User: How does a nanobody hold a surface where greasy side chains sit among acidic ones? The oily parts want to be buried against something oily, while each carboxylate wants a polar or positive partner. The target is an addiction module antidote protein of the HigA family from Pseudomonadota, the half of a toxin-antitoxin pair that neutralises the toxin.

Target: MAILREALNGMNFDDVALAGELPPVTPGEVLREEFLAPLHMSARALARDINVPPNRITDILNGDRGITAQTALKLAGRFGTSALFWMNLQVAYDLAMAEHEITHAA
Starting nanobody: QVQLQESGGGLVQPGGSLRLSCAASGDVSSILLMGWYRQSPGKQRELVATILSDGITDHVYSVKGRFTISRENAKNAWYLQMNSLKPEDTGVYYCHAFLRSRESSWGQGTQVTVSS

Co-folded model of the target and the binder:
């Protein structure tokens, strides 16, 4: 609960404005579409490769769980990215969700 | 819908350089992420570099310091500058776009061969 409220900093609102009526893209959707799908990797294989429970990966992919620093480090190790790449995705999503909620609540 | 076309591949000697281009047409403003991937003979496709629509880039460890992904907004083009090429970099290079609509698209691929 408190974790999600602390993630709102430093991201570009232009991406949300360009999306129009669609909800913001989650970090899990990026993981699926830019990493798992192009590499033909299953969620189960990823979970095994980074030694986490399979439902942590599926929860992230479904948008039910954010990417924490610990998970970002594990993903960075598996894919060769920086951990900051994953944290930047999470920050971008949180900020986009806040703007989307304000736009549609008003 | 986005259509992607790679170019710039070729035969180069070890230590040489190439610049790959990915030209995009269609709904280019909807691209959230662009990535470069490669597939060597007998190996699985692997990520090389990625760039977010806000300009944030990332490069996998094996190419960091040698390869640079970039974007030229005026031309709707993305680039992969490849320096200090090694035989291990040989493969077919693809660009891949993920759109905010959740659609995705692959280019056709361009061959890079690093051999004396």
């Amino acid at each position: 609960m408190a974790i999600l409220r602390e993630a709102l900093n430093g991201m570009n609102f232009d991406d949300v404005a360009l999306a129009g009526e669609l909800p913001p893209v989650t970090p899990g959707e990026v993981l699926r579409e830019e990493f798992l799908a192009p590499l033909h990797m299953s969620a189960r294989a990823l979970a095994r490769d980074i030694n986490v429970p399979p439902n942590r990966i599926t929860d992230i992919l479904n948008g039910d769980r954010g990417i924490t620093a610990q998970t970002a480090l594990k993903l960075a190790g598996r894919f060769g990215t920086s951990a900051l790449f994953w944290m930047n995705l999470q920050v971008a999503y949180d900020l986009a969700m806040a703007e989307h909620e304000i736009t549609h609540a008003a | 819908q986005v259509q992607l076309q790679e170019s710039g591949g070729g035969l180069v000697q070890p230590g040489g350089s190439l610049r790959l281009s990915c030209a995009a047409s269609g709904d280019v403003s909807s691209i959230l992420l662009m990535g470069w991937y490669r597939q060597s003979p007998g190996k699985q496709r692997e990520l090389v570099a990625t760039i977010l629509s806000d300009g944030i880039t990332d490069h996998v460890y094996s190419v960091k310091g040698r390869f640079t992904i970039s974007r030229e907004n005026a031309k709707n083009a993305w680039y992969l500058q490849m320096n200090s090429l090694k035989p291990e970099d040989t493969g077919v290079y693809y660009c891949h776009a993920f759109l905010r609509s959740r659609e995705s698209s692959w280019g056709q691929g361009t061959q890079v061969t690093v051999s004396s």

How does the starting design meet that surface?

Reply: Mostly with its loops, plus some framework. Numbering simply counts along each chain. In CDR1, the binder's L32 touches target V25 and L33 lies against target E34. In CDR2, I56 meets N88, while D58 hydrogen-bonds to S82 and its backbone and touches T81 and F85. In CDR3, F98 covers V25 and E33, and R102 forms a salt bridge with E29 and hydrogen bonds to the backbone of P23 and P24. Framework Y37 also hydrogen-bonds to E34. All of this is modelled: the structures are computed, and each outcome below is a predicted change in binding, not one measured at the bench. Whether any of these designs really binds is unknown.

User: Start with I56->M in CDR2, one oily side chain for another. How does it do?

Reply: Computed binding is essentially unchanged, so the parent stays. I56 rests against target N88; M56 keeps that contact and adds F85. Both side chains are nonpolar and similar in size, which probably explains why the swap matters so little.

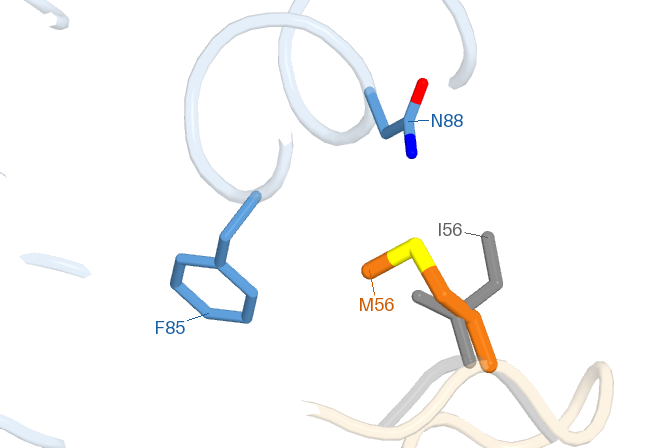
I56->M beside target residues F85 and N88, with the old side chain gray, the new one orange and the target blue. The close-ups each come from a single predicted structure, whose polar contacts are dashed; the text follows the consensus of the predictions, so the two can differ.

User: What about D58->N, also in CDR2? The shape is nearly the same, but the charge goes.

Reply: This mutant underperforms the parent in silico and is set aside. D58 touches target T81 and F85 and hydrogen-bonds to both S82 and its backbone. N58 keeps everything except the bond to S82 itself. Elsewhere, F98 gains a contact with E29. The lost hydrogen bond is the likeliest reason for the drop.

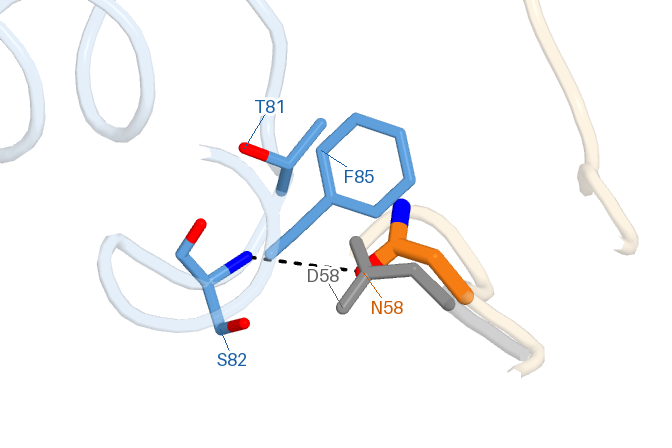
D58->N beside target residues T81, S82 and F85.

User: And T50->I, at the start of CDR2, trading a small polar residue for an oily one?

Reply: The score puts it level with the parent, which is kept. T50 only grazes target F85, whereas I50 presses against E34 and F85, and the binder's I56 reaches F85 too. In exchange, F98 and R102 both lose their contact with V25. Perhaps the gains and losses cancel.

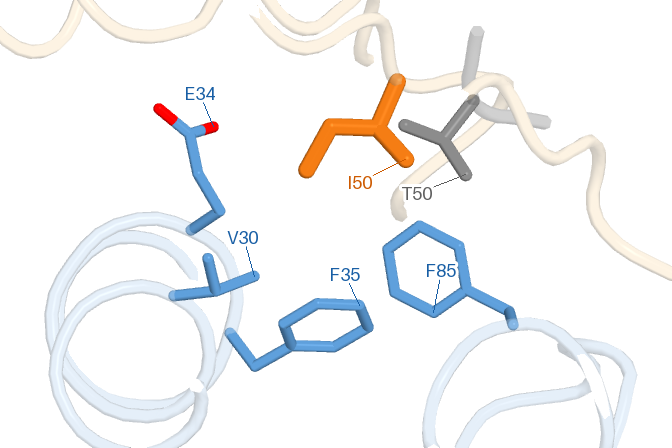
T50->I beside target residues V30, E34, F35 and F85.

User: Next is L32->E in CDR1, an acid in place of an oily residue.

Reply: It is superior by the score and becomes the new parent. The contacts don't say why: L32 rests against target V25, and so does E32, with no new hydrogen bond or salt bridge listed. The gain is best taken as a prediction without a visible cause.

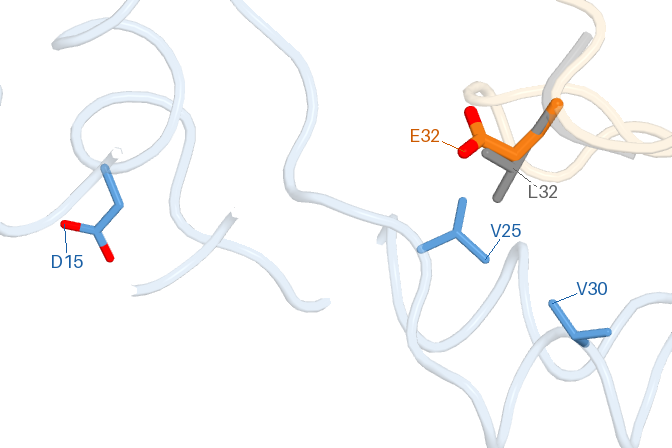
L32->E beside target residues D15, V25 and V30.

User: With E32 in the parent, what does S29->R do in CDR1? It brings a long, positive side chain.

Reply: Nothing noticeable; predicted binding holds steady and the parent is unchanged. Neither S29 nor R29 makes a lasting contact with the target. The new charge probably finds no acidic partner within reach.

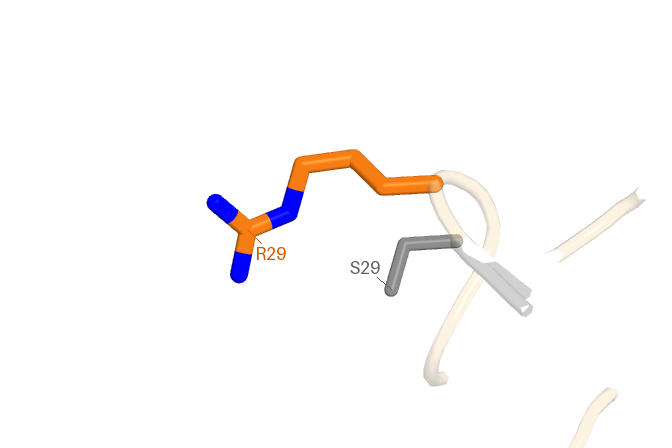
S29->R, with no target residue close enough to be drawn.

User: Now three CDR3 substitutions together: F98->Y, R102->Q and S104->R.

Reply: The triple mutant is predicted to impair binding severely, so the parent remains. There, F98 covers target V25, E29, E33 and E34; R102 holds E29 by a salt bridge and the backbone of P23 and P24 by hydrogen bonds; S104 merely brushes E33. For the mutant, the model finds no placement it can trust, so there are no new contacts to read. Losing the positive charge at 102 may contribute, but the three changes can't be separated here.

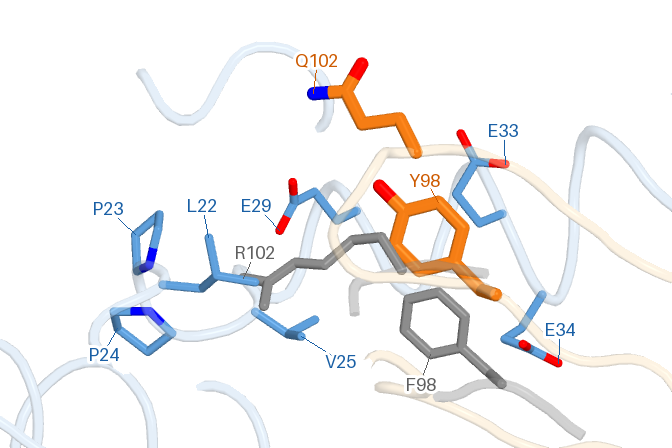
F98->Y and R102->Q beside target residues L22, P23, P24, V25, E29, E33 and E34.

User: Then take position 102 by itself: R102->Y.

Reply: Computed binding goes down sharply, and the parent stands. R102 gives the salt bridge to target E29, the hydrogen bonds to the P23 and P24 backbone, and contact with V25. With Y102 the predicted placement is again unreliable. Tyrosine carries no positive charge to pair with E29, a plausible reason for the loss.

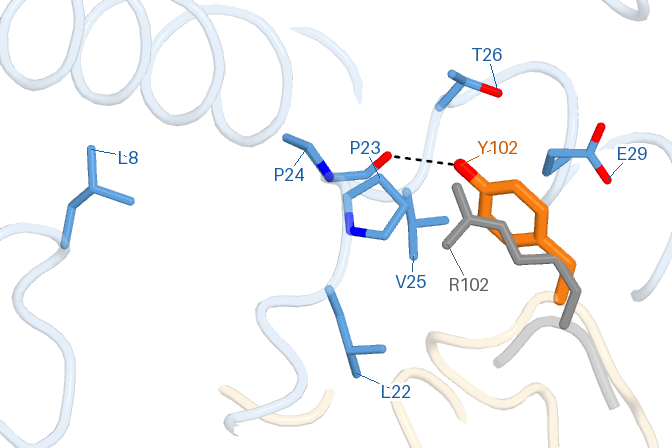
R102->Y beside target residues L8, L22, P23, P24, V25, T26 and E29.

User: Another set of three: M34->I in CDR1, D58->E in CDR2 and F98->L in CDR3.

Reply: Together they outperform the parent in silico and are carried forward. I34 now just grazes target E34, where M34 had no lasting contact. E58 keeps all of D58's contacts with T81, F85 and S82. L98 touches only E33, fewer residues than F98 did. Around them, Q44 gains a hydrogen bond to the L39 backbone, while Y37 and H96 lose theirs to E34. E58 may help by keeping the acid, but nothing here shows which substitution earns the gain.

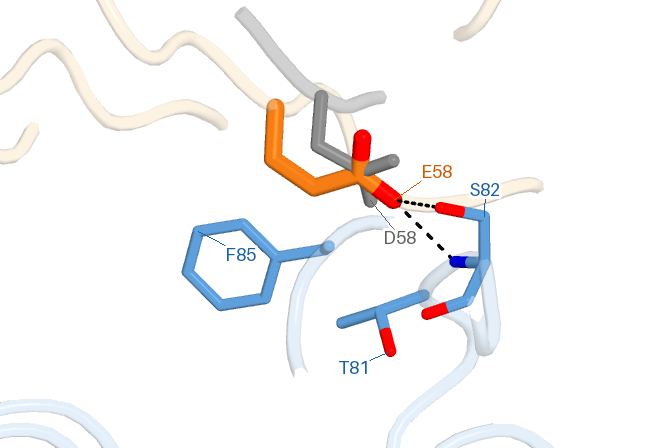
D58->E beside target residues T81, S82 and F85.

User: On that new parent, try I56->S, a small polar residue in CDR2.

Reply: The mutant is inferior by the score and is dropped. I56 now nestles against target F85, N88 and L89; S56 has no lasting contact. Y37 and H96 regain hydrogen bonds to E34, but T50 loses its own. Serine is probably too small and too polar to replace the oily contact.

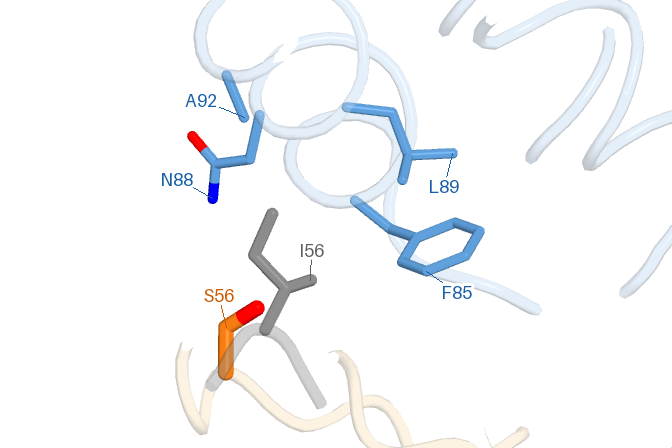
I56->S beside target residues F85, N88, L89 and A92.

User: What of L33->T in CDR1?

Reply: Predicted binding falls a long way, and the parent is retained. L33 lies against target E34, but with T33 the model no longer settles on a dependable placement. Threonine is shorter and more polar, so it probably fills this spot less well.

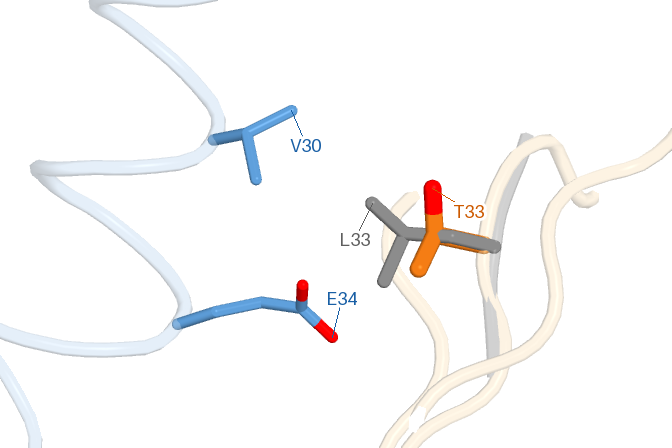
L33->T beside target residues V30 and E34, laid onto the earlier design's pose.

User: R102->Y again, now that the parent has L98, E58 and I34?

Reply: Again it is far inferior to the parent, which stays. This time the placement can be read: Y102 still touches target V25 and E29, but the salt bridge to E29 and the hydrogen bonds to the P23 and P24 backbone are gone. Y37 and H96 gain hydrogen bonds to E34, while T50 loses one. Contact alone apparently doesn't make up for arginine's charge and hydrogen bonding.

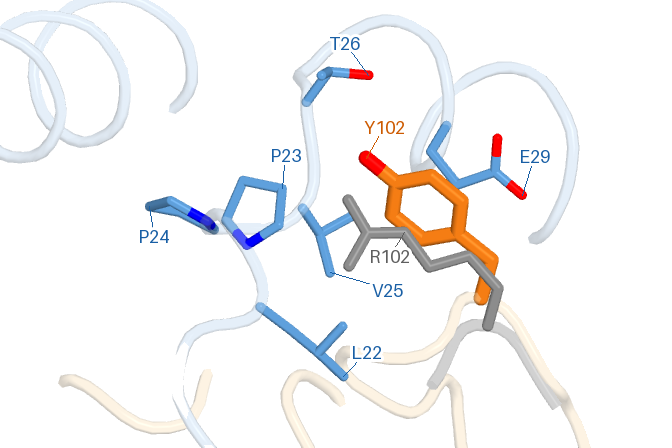
R102->Y beside target residues L22, P23, P24, V25, T26 and E29.

User: Three at once: V28->I and I34->M in CDR1, with I56->D in CDR2.

Reply: This mutant is predicted to bind far worse, so nothing carries over. Position 28 has no lasting target contact before or after, and M34 gives up I34's light touch on E34. D56 loses all of I56's contacts with target F85, N88 and L89. A charged residue probably suits that oily spot poorly, though the combined result can't be pinned on it alone.

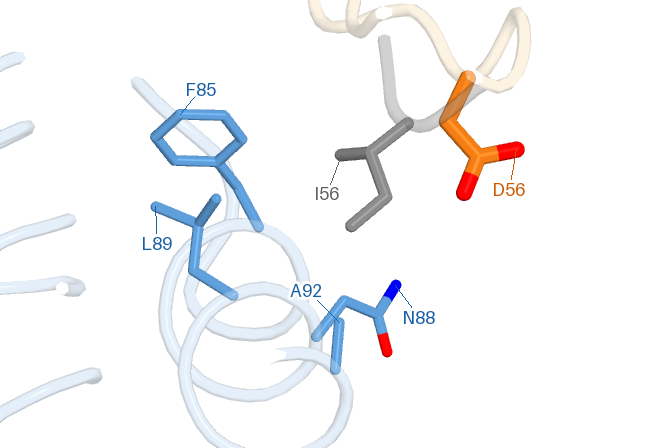
I56->D beside target residues F85, N88, L89 and A92.

User: How about L98->Y in CDR3, adding an aromatic ring and a hydroxyl?

Reply: It draws level with the parent by the score, so the parent keeps L98. Y98 still touches target E33 and adds a hydrogen bond to E29. Against that, E32 loses V25, and Q44 loses its contact and hydrogen bond with L39. The new bond may simply be offset by those losses.

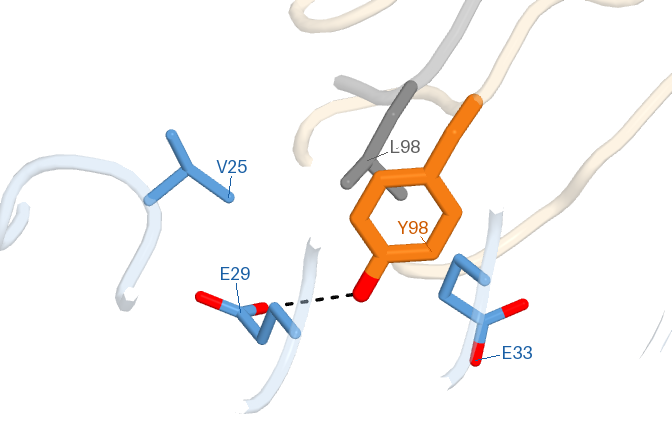
L98->Y beside target residues V25, E29 and E33.

User: Back to CDR1, with L33->N.

Reply: A large predicted loss, and the parent is untouched. L33's contact with target E34 has no reliable counterpart, because the model can't place the mutant with confidence. Asparagine's polar amide is probably a poor stand-in for an oily side chain here.

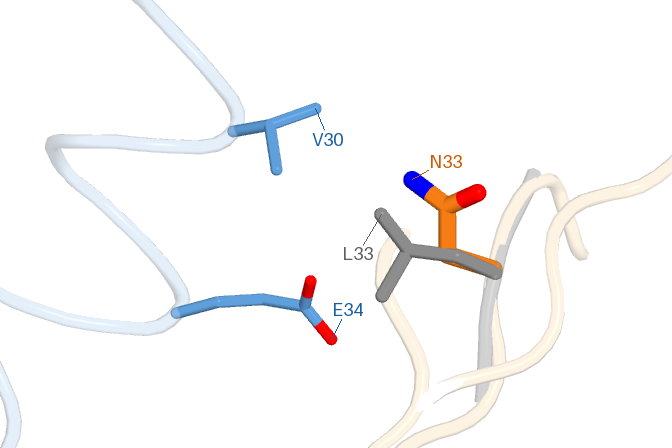
L33->N beside target residues V30 and E34, laid onto the earlier design's pose.

User: And its neighbour, I34->R? There are acidic residues on the target nearby.

Reply: Computed binding drops steeply; I34 stays in the parent. R34 makes no lasting target contact, not even the light touch I34 has on E34. L33 and T50 also lose their contacts with E34, although Y37 gains a hydrogen bond to it. Arginine's bulk and charge may disturb the neighbouring residues.

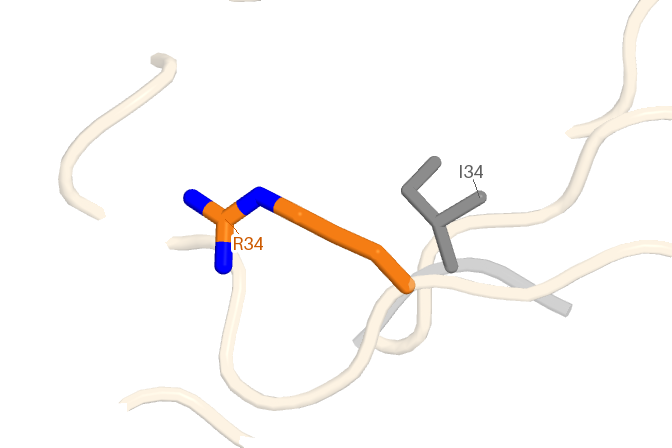
I34->R, with no target residue close enough to be drawn.

User: S104->N, near the end of CDR3?

Reply: That substitution is predicted to improve binding, and N104 joins the parent. S104 has no lasting target contact, whereas N104 hydrogen-bonds to target E33. The longer, polar side chain probably gives that acid a partner it lacked.

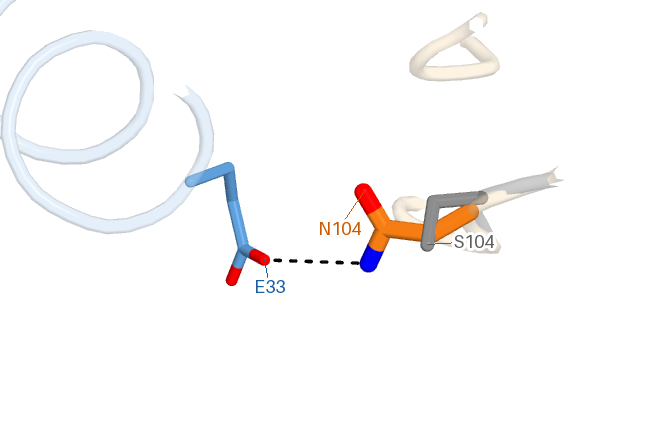
S104->N beside target residue E33.

User: With N104 in place, what does T50->Y do in CDR2?

Reply: It underperforms badly in silico, and the parent holds. T50 hydrogen-bonds to target E34 and touches E34 and F85; for Y50 the model offers no placement worth trusting. Tyrosine is much larger, so crowding is a reasonable guess.

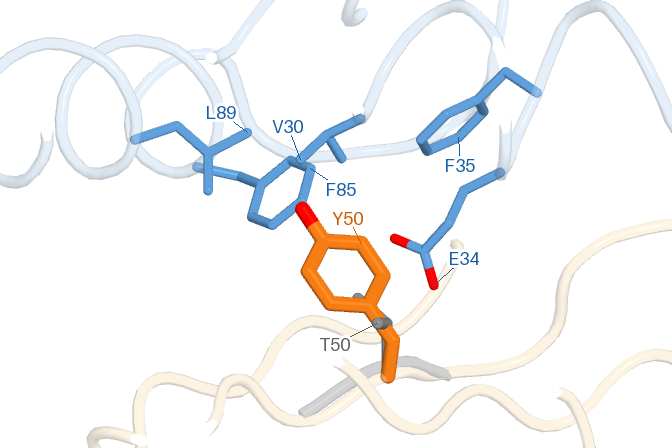
T50->Y beside target residues V30, E34, F35, F85 and L89, laid onto the earlier design's pose.

User: And E32->K, T50->K and R100->L together, spanning all three CDRs?

Reply: The mutant is far inferior by the score and is rejected. In the parent, E32 touches target V25, T50 bonds to E34, and R100 hydrogen-bonds to the backbone of L22 and P23 while also touching P24. None of this can be followed into the mutant, whose predicted placement is unreliable. Leucine can't replace arginine's hydrogen bonds, which may be part of the trouble, but the three effects are not separated.

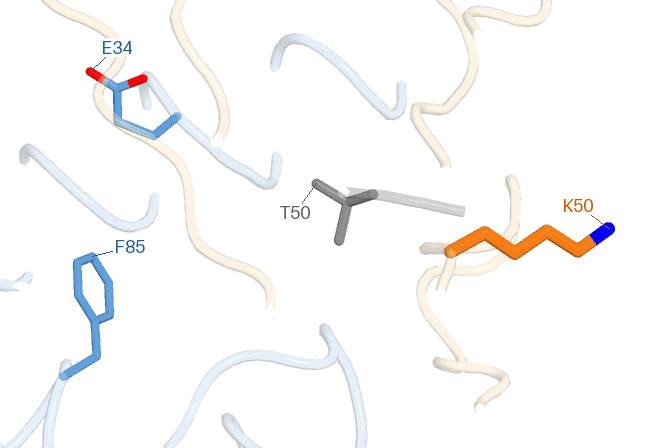
T50->K beside target residues E34 and F85.

User: So which design comes out on top?

Reply: The S104->N mutant, which also carries E32, I34, E58 and L98. By the score it is far superior to the starting nanobody, though that remains a prediction.

Best design: QVQLQESGGGLVQPGGSLRLSCAASGDVSSIELIGWYRQSPGKQRELVATILSDGITEHVYSVKGRFTISRENAKNAWYLQMNSLKPEDTGVYYCHALLRSRENSWGQGTQVTVSS

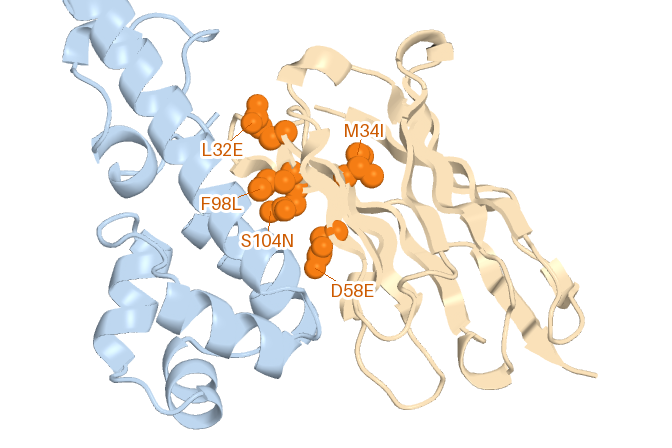
The whole final complex, with the target pale blue, the binder pale orange and the side chains that differ from the start shown as orange spheres.

User: What does this target want from a binder, then?

Reply: The predictions favor an arginine at 102 above all. It pairs with target E29 and holds the P23 and P24 backbone, and tyrosine fails there in two different parents. R100 makes similar backbone bonds to L22 and P23, but its loss was tested only alongside other changes.

Position 33 wants leucine; the smaller or more polar threonine and asparagine both fare far worse. Position 56 wants an oily side chain against F85, N88 and L89: isoleucine and methionine score alike, serine is worse, and aspartate appears only in a failing trio. At 34, avoid arginine; isoleucine arrived in a winning trio, so its own share is unknown.

Position 58 favors an acid that can bond to S82. Asparagine is worse than aspartate, while glutamate's own benefit was never isolated. At 50, threonine or isoleucine is tolerated, though isoleucine was tried only in the starting design; tyrosine is to be avoided. Position 104 favors asparagine, which reaches E33.

Some positions are looser. At 98, leucine and tyrosine score alike, and at 29 even arginine changes nothing. Glutamate at 32 is favored for reasons the contacts don't reveal. Y37, Q44, L47, L52 and Y61 also touch the target in the final model, but none was varied, so their importance remains untested.